Mutations in an antibody Fv directed at a Bacteroides lipoprotein

The target was a lipoprotein from Bacteroides, possibly a single domain of it: MKICLLIIFVLLTSCNQKTQNSSSTTVEDKKEMYRNDIASYVIFEKEMNPSNGHLIFEGKAYYIKNTTEYTIDVVEIQLHLNKYINNGWVKETKDITERYIKSGERREILFISKDEHIDLMDYSFINIKSKALDL

The starting Fv, with heavy (H:) and light (L:) chains each numbered sequentially, was: VH: EVQLVESGGGLVQPGGSLRLSCATSGYTVGSRFAHWMRQAPGKGLEWVAGINPRLDVTSHNQRFMDRFTISVDKSTSTAYMQMNSLRAEDTAVYYCARKYFTNVPGGIYQSFVWGQGTLVTVSS VL: DIQMTQSPSSLSASVGDRVTITCRASQDVNNYLNWYQQKPGKAPKLLIYYADNLASGVPSRFSGSGSGTDYTLTISSLQPEDFATYYCQQRFNNPLTFGQGTKVEIK

Predicted starting complex, target first:
């Protein structure tokens, strides 16, 4: 009787240790998931006629959102733009940098010049850095 | 690992149509962004079209005069290119390319993963 | 459109040689320039991106340099597996354009 109770107590203690190890592994597994595919968690968004946005051609506004639990220290982006000047459309490329995007923060991307008709045609991430993610 | 598999190539007569598909295994930011490149036999590489579904924008090489239409099915992560009014000069290996990000010391850089290609032959 | 011109169109070299390939753009591409290696029957493989960054898994004997309109791919000590065709590509503006290629052959 007493020996069986001792064995049961030791097994319960071992289960608790296993649960804690799984929690630690899960946290590092999640960080590794972000590191391997970070751009999937930095979301580019376009909105038509937002109430608080800086509207450009045809009432568009553009944002990036950090959907991770960690600060993104640097996001460098190549923008491919069409700009209407005089009597035609001119292709333009512009690099922008956004810094210190907090967890869950959505940040408007400001790349317009006053009185210009600019349309965003494509973008590419150049770099994404995060000390918290060891990026 | 992101892997791309093109399909839908084959032999077609001039004036015919084909629909190319690009299936993606593994998810990255690039799985929604698609480009089609081509390489005629013995020739260099040429960009055909690209799509950015987050901006609702497609871009086409004007050389093809809207004969080719690119799309992406986000639910299956499959990219498509509909090719119409095919000509002998369209004979080429067609590659699907998707954006992905490469880890390096100090950061993340954008690059492309390429499929193995699918041959399109336009001949009588 | 941005035209990309590679030099030379082909070269012959021996194992251990230093190989230099140049790429000239018809306008400034602001380092939005990639280098690819292609072997017969295979898809292109990225070597260098953003002018001078080595792609993952690429041997350190490959390096990229240059700015503005003039870019260079260097192989410091040619190996048997490096005999291939090399392409530069600009990503500064659409349409994306490639150089005509440089074939590196065994001497």
């Amino acid at each position: 009787m007493k020996i069986c109770l001792l064995i049961i107590f030791v097994l319960l203690t071992s289960c608790n240790q296993k649960t804690q190890n799984s929690s630690s592994t899960t946290v590092e597994d999640k960080k590794e998931m972000y590191r391997n595919d970070i751009a999937s968690y930095v979301i580019f968004e376009k909105e038509m006629n937002p109430s608080n946005g800086h509207l450009i051609f045809e009432g568009k506004a553009y944002y990036i959102k950090n959907t991770t639990e960690y600060t993104i220290d640097v996001v460098e982006i190549q923008l491919h733009l069409n700009k209407y000047i005089n009597n035609g459309w001119v292709k333009e490329t512009k690099d922008i940098t956004e810094r210190y995007i907090k967890s869950g923060e959505r940040r408007e991307i400001l790349f317009i010049s006053k009185d210009e008709h600019i349309d965003l045609m494509d973008y590419s991430f150049i770099n994404i850095k995060s000390k918290a993610l060891d990026l | 690992e992101v892997q791309l598999v093109e399909s839908g190539g084959g032999l077609v007569q001039p004036g015919g149509s084909l629909r190319l598909s690009c299936a993606t295994s593994g998810y990255t930011v690039g799985s929604r962004f698609a480009h089609w490149m081509r390489q005629a036999p013995g020739k260099g590489l040429e960009w055909v079209a690209g799509i950015n579904p987050r901006l609702d924008v497609t871009s086409h090489n004007q050389r093809f005069m809207d004969r080719f239409t690119i799309s992406v099915d986000k639910s299956t992560s499959t990219a498509y290119m509909q090719m119409n009014s095919l000509r002998a000069e369209d004979t080429a290996v067609y590659y699907c390319a998707r954006k992905y990000f490469t880890n390096v010391p100090g950061g993340i850089y954008q690059s492309f993963v390429w499929g193995q290609g699918t041959l399109v032959t336009v001949s009588s | 459109d941005i035209q990309m011109t590679q030099s030379p169109s082909s070269l012959s070299a021996s194992v251990g040689d230093r190989v230099t390939i140049t790429c000239r753009a018809s306008q400034d591409v602001n380092n939005y320039l990639n280098w690819y290696q292609q072997k017969p029957g295979k898809a292109p493989k990225l070597l260098i991106y953003y002018a001078d960054n080595l792609a993952s898994g690429v041997p350190s004997r490959f390096s990229g340099s240059g700015s503005g309109t003039d870019y260079t791919l260097t192989i410091s000590s040619l190996q048997p597996e490096d005999f291939a065709t090399y392409y530069c590509q600009q990503r500064f503006n659409n349409p994306l354009t490639f150089g005509q290629g440089t074939k590196v052959e065994i001497k």

Nothing was measured in the laboratory; all structures and effects on binding were computed.

The first mutant was H:L55Q/H:D56L/L:N93Y, in CDR-H2 and CDR-L3. The starting design had no reliable pose, so the old residues had no assignable contacts. Association was predicted to be disfavored relative to the start, which remained the running best. The mutant also lacked a reliable pose, leaving the loss unexplained.

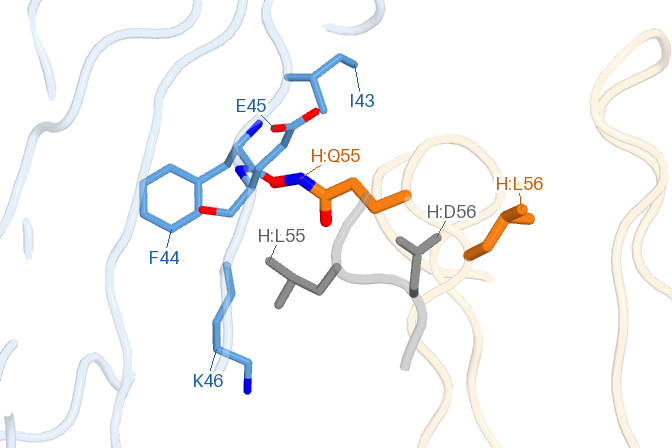
H:L55Q/H:D56L near target I43 to K46, with the old binder laid onto the new pose, old side chains gray, new ones orange and target residues blue. Each close-up shows one of several predicted models, with close polar atoms joined by dashes; the text follows the consensus of the predictions, so the two can differ.

H:N52F/H:V57Y put aromatic rings at two CDR-H2 positions with no known partners. In the model, this mutant performed worse than the running best. The added aromatic surface produced no defined binding mode.

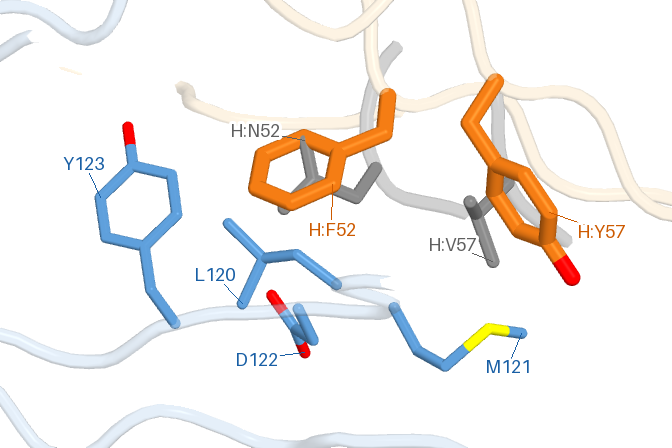
H:N52F/H:V57Y with target L120, M121, D122 and Y123.

H:N103Y/H:Q110A replaced two CDR-H3 amides whose contacts were likewise unknown. With these mutations, predicted binding went down. The placement stayed too uncertain to suggest a cause.

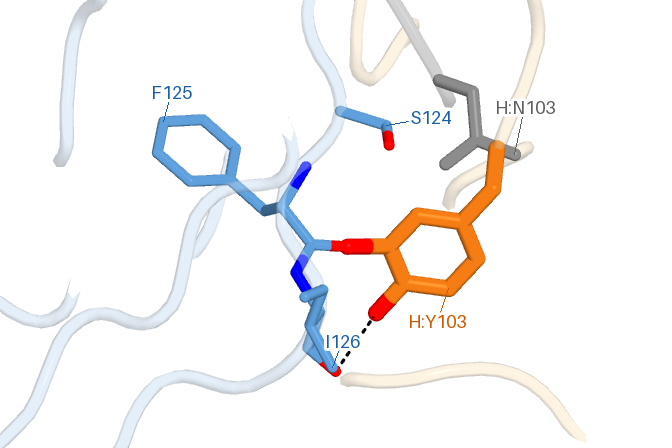
H:N103Y near target S124, F125 and I126, with the old binder laid onto the new pose.

Next came H:R54K/H:N103S/H:G106K, which exchanged one base for another in CDR-H2, and shortened an asparagine and replaced a glycine in CDR-H3. None had an established partner. Computed affinity worsened, and again no dependable complex emerged.

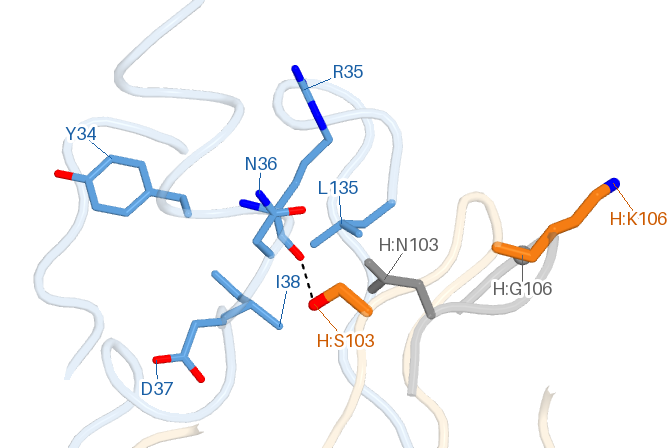
H:N103S/H:G106K with target Y34 to I38 and L135.

L:F92W enlarged a CDR-L3 aromatic residue that had no assigned contacts. Compared with the running best, the mutant showed a gain in predicted affinity, and it was carried forward. A pose could now be defined, with L:W92 lying against target K91. The broader indole ring probably offered the long lysine side chain a better surface than phenylalanine had.

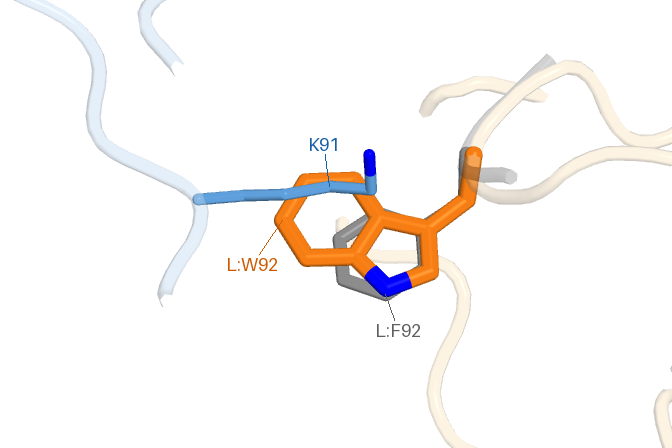
L:F92W beside target K91, with the old binder laid onto the new pose.

In H:Y27L/H:N52H/H:R54K, the outgoing CDR-H1 tyrosine had rested on target D37, and the CDR-H2 asparagine had grazed target Y123. H:R54 had contacted target I43, formed a salt bridge with E45 and shared a backbone hydrogen bond with K46. Calculations indicated that the mutations disfavored complex formation. The pose became uncertain, and any of the three could have contributed.

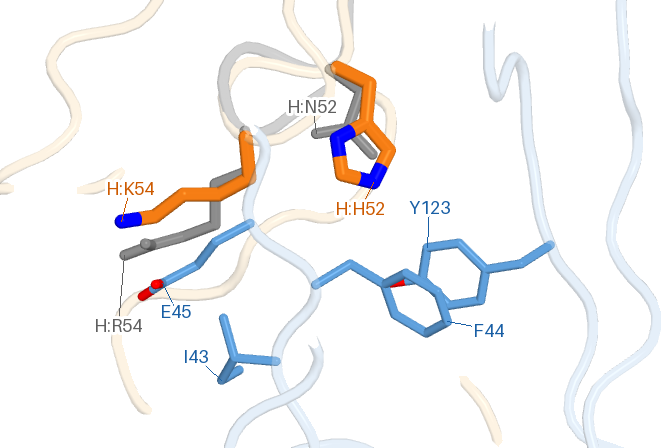
H:N52H/H:R54K with target I43, F44, E45 and Y123.

H:R54K alone kept the positive charge that had paired with target E45. Predicted association was strongly disfavored relative to the running best. No reliable pose remained, suggesting that charge was insufficient and that this arrangement depended on the reach or hydrogen-bonding geometry of arginine.

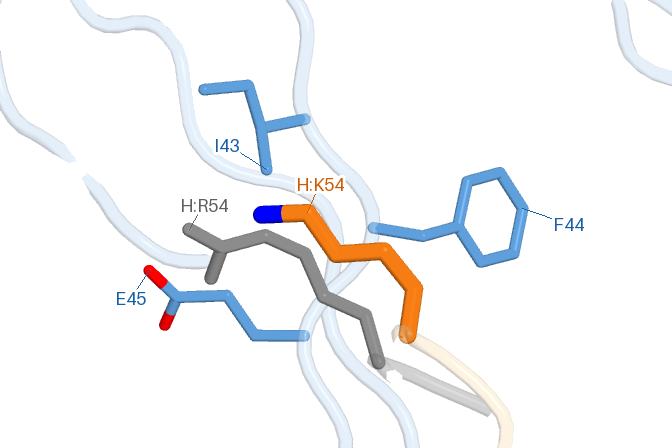
H:R54K beside target I43, F44 and E45.

H:F33K/H:R54Y replaced the CDR-H1 ring lying against target D122 and the arginine paired with target E45. The mutant was predicted to perform far worse than the running best. It could not be placed with confidence. Removal of the ring or of the salt bridge may have been responsible, but their effects were not separated.

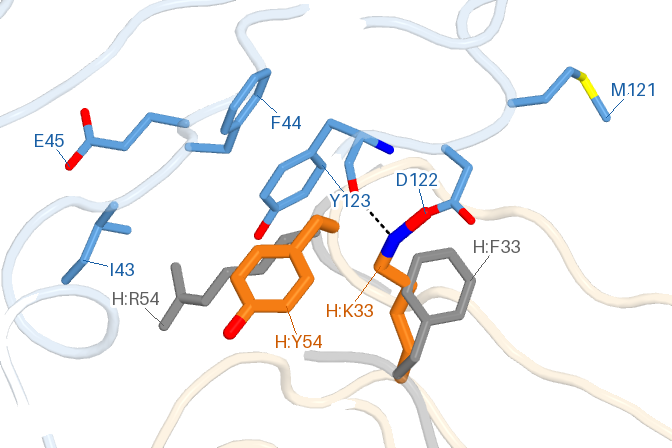
H:F33K/H:R54Y with target I43 to E45 and M121 to Y123.

L:N93D/L:N94T altered adjacent CDR-L3 asparagines, of which the first had brushed target K91 and the second had no persistent contact. Predicted binding went up sharply, and the mutant became the running best. L:D93 lay against target K91 and formed a salt bridge with it, while L:T94 found no steady partner. L:Y32 gained a hydrogen bond to target Q78 and contact with T93, and L:W92 reached target E92. Charge pairing with the lysine was the likeliest explanation, although neither mutation was tested alone.

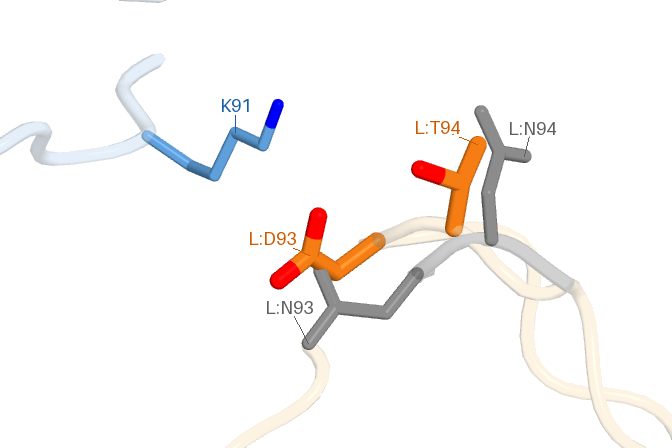
L:N93D/L:N94T beside target K91.

H:S31R placed a long cation in CDR-H1, where serine had made no lasting contact. Modelled affinity worsened greatly. The arginine only skimmed target S40, and L:W92 lost its contact with target E92. The new charge apparently found no partner, and it may have been repelled by H:R54.

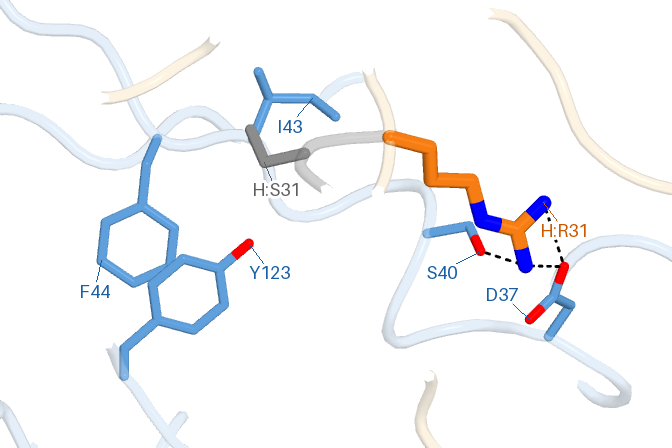
H:S31R with target D37, S40, I43, F44 and Y123.

H:R32K/L:N30L/L:D93E changed an arginine in slight contact with target S40, a CDR-L1 asparagine with no steady partner, and the aspartate paired with target K91. Compared with the running best, the mutant showed a large loss of predicted affinity. Its pose was unresolved. The longer acid may have fitted the lysine poorly, but the other mutations could equally have been the cause.

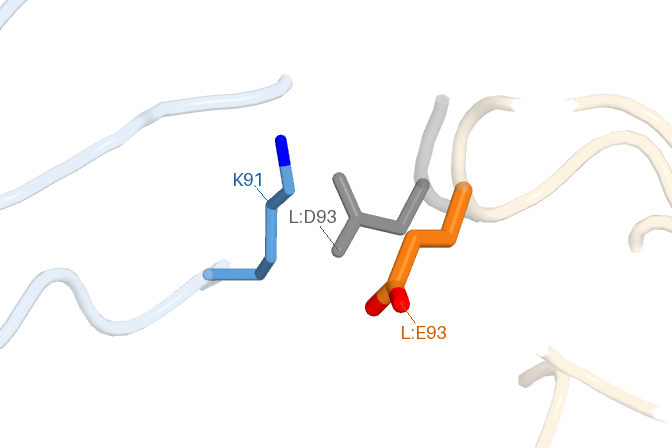
L:D93E beside target K91.

H:I108Y/L:N30H/L:W92I changed the same CDR-L1 asparagine and two interface residues. H:I108, in CDR-H3, had nestled against target F125, N127 and I128, while L:W92 had touched target H80 and K91 to T93, its backbone hydrogen-bonding to H80. Calculations indicated that the mutations strongly disfavored complex formation. No trustworthy pose survived. Crowding by the tyrosine and loss of the indole were both plausible reasons.

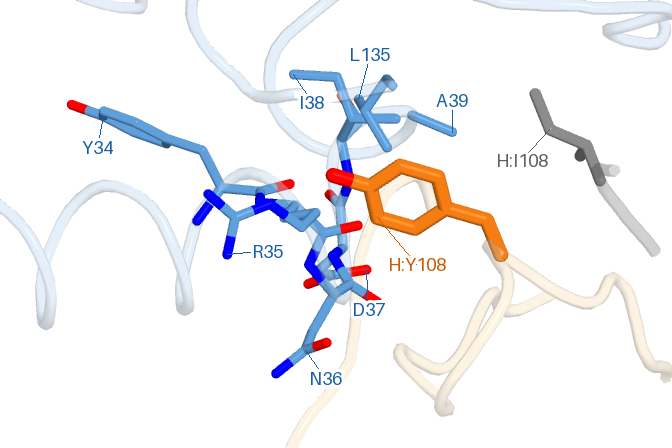
H:I108Y near target Y34 to A39 and L135, with the mutant laid onto the earlier design's pose.

H:S31I/H:I108V made the unengaged serine hydrophobic and trimmed the isoleucine that met target F125, N127 and I128. Association was computed to be strongly disfavored relative to the running best. H:I31 made no steady contact, H:V108 touched target F125, I126 and N127, and H:Q110 gained a hydrogen bond to target S124. Losing target I128 may have mattered, but these modest changes did not explain so large a drop.

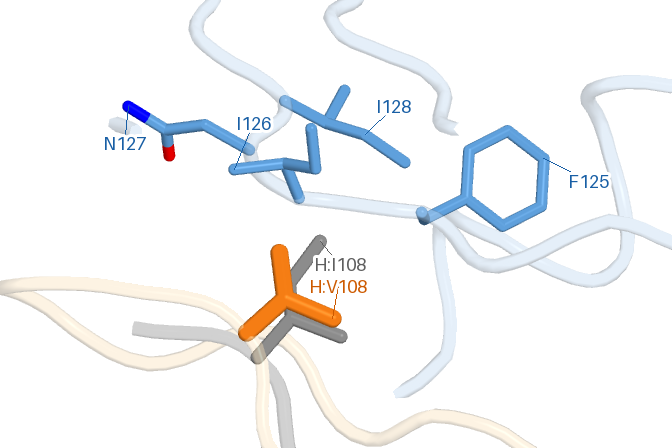
H:I108V with target F125, I126, N127 and I128.

In H:S31R/H:F33W/H:R54E, the serine had lacked a partner, the phenylalanine had rested on target D122, and the arginine by now only grazed target I43 to K46. The mutant performed better than the running best in the model and replaced it. H:R31 and H:E54 both hydrogen-bonded to the backbone of target F44, and H:E54 also lay against that residue and bonded to target Y123. H:W33 kept the contact with target D122 and added a hydrogen bond. H:T28 and H:R32 gained bonds to the target backbone at S40 and V42, respectively, whereas L:R91 lost a salt bridge with target D122 and L:W92 withdrew from target E92 and T93. Since H:S31R alone had been harmful, its effect seemed to depend on context: an acid at H:54 may have accommodated a cation that arginine there had opposed.

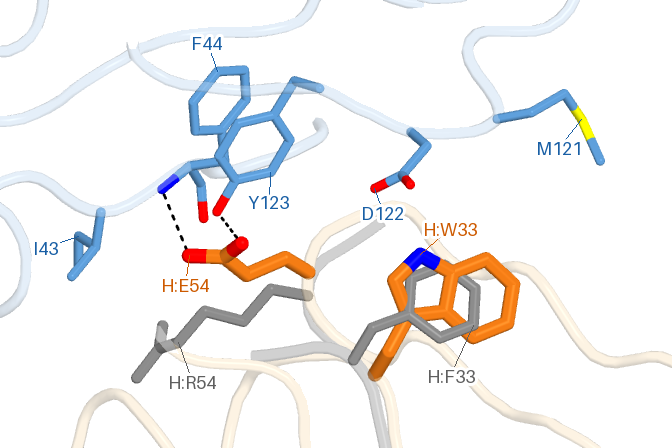
H:F33W/H:R54E with target I43, F44, M121, D122 and Y123.

H:T28S/H:L55F removed a methyl group from the threonine bonded to target S40 and enlarged the leucine seated among target F44, Y62 and L120 to Y123. Predicted binding went down steeply. H:F55 kept the same neighbors and added a bond from its backbone to target K46, and H:R31 reached target I43, but the pose shifted and H:S28 scarcely met target S40. The ring may have been too bulky for its site, or the serine too flexible to hold its bond.

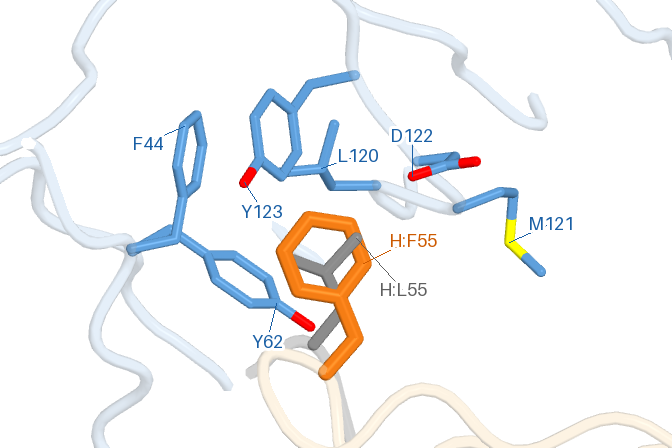
H:L55F among target F44, Y62 and L120 to Y123.

H:R31N/L:Y50R replaced the arginine bonded to the target F44 backbone and a CDR-L2 tyrosine that lay on target H80 and hydrogen-bonded to H80 and D122. Predicted affinity was roughly maintained, and the running best was retained. H:N31 had no stable contact, and L:R50 bonded to target S124. H:T28 released target S40, while H:Y27 gained hydrogen bonds to target D37 and S40. The new interactions probably offset those lost.

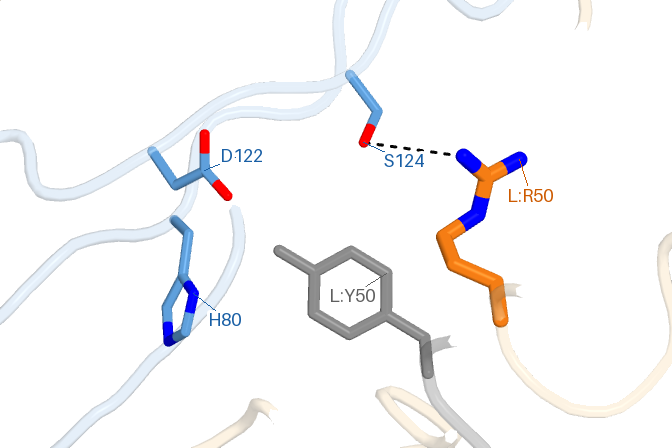
L:Y50R with target H80, D122 and S124.

H:E54Q neutralized the glutamate bonded to target Y123 and the F44 backbone, with little change in shape. Compared with the running best, the mutant showed a large loss of computed affinity. H:Q54 touched target I43 and F44 and kept the backbone bond, but the bond to target Y123 disappeared, as did that between H:R31 and target F44. The carboxylate therefore appeared to serve both as an acceptor for the tyrosine and as a support for H:R31.

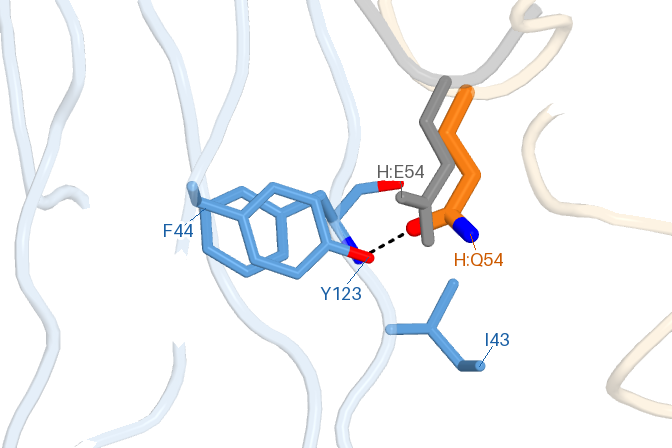
H:E54Q beside target I43, F44 and Y123.

The best design overall carried H:S31R/H:F33W/H:R54E/L:F92W/L:N93D/L:N94T. It had a confidently modelled interface and was predicted to bind far better than the start. Its sequence was: VH: EVQLVESGGGLVQPGGSLRLSCATSGYTVGRRWAHWMRQAPGKGLEWVAGINPELDVTSHNQRFMDRFTISVDKSTSTAYMQMNSLRAEDTAVYYCARKYFTNVPGGIYQSFVWGQGTLVTVSS VL: DIQMTQSPSSLSASVGDRVTITCRASQDVNNYLNWYQQKPGKAPKLLIYYADNLASGVPSRFSGSGSGTDYTLTISSLQPEDFATYYCQQRWDTPLTFGQGTKVEIK

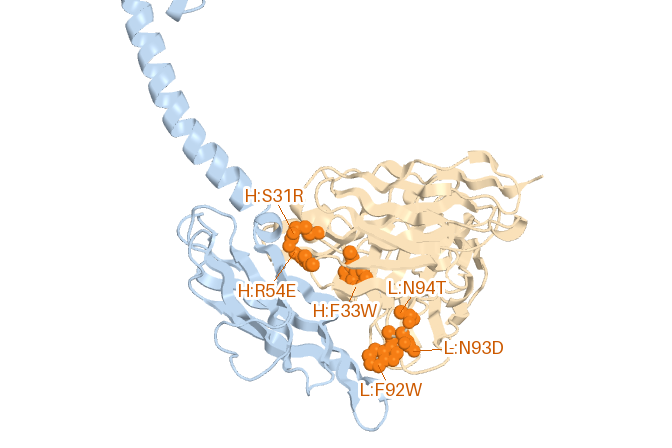
The whole final complex, with the target pale blue, the binder pale orange and the side chains that differ from the start as orange spheres.

The predictions favored a binder that combined close nonpolar packing with hydrogen bonds to exposed target backbone. In the final model, H:L55 filled the site formed by target F44, Y62 and L120 to Y123, with H:V57 against target M121. H:F101 covered target A39 and Y123 to F125, and H:I108 met target F125, N127 and I128. Polar side chains at H:T28, H:R31, H:R32 and H:N103 bonded to the target backbone between R35 and F44. Target D122 was met by the donors H:W33 and L:Y50 and the cation H:K99, and target K46 by the acid H:D56.

The clearest predicted preferences were for tryptophan over phenylalanine at L:92, against target K91, and for glutamate over glutamine at H:54 when H:R31 and H:W33 were present. The L:D93/L:T94 pair was also favored, although its salt bridge to target K91 was not among the final contacts. The predictions argued against lysine in place of H:R54 and against arginine at H:31 and H:54 together. Less certainly, because other mutations accompanied them, they also disfavored enlarging H:L55, resizing H:I108 and lengthening L:D93.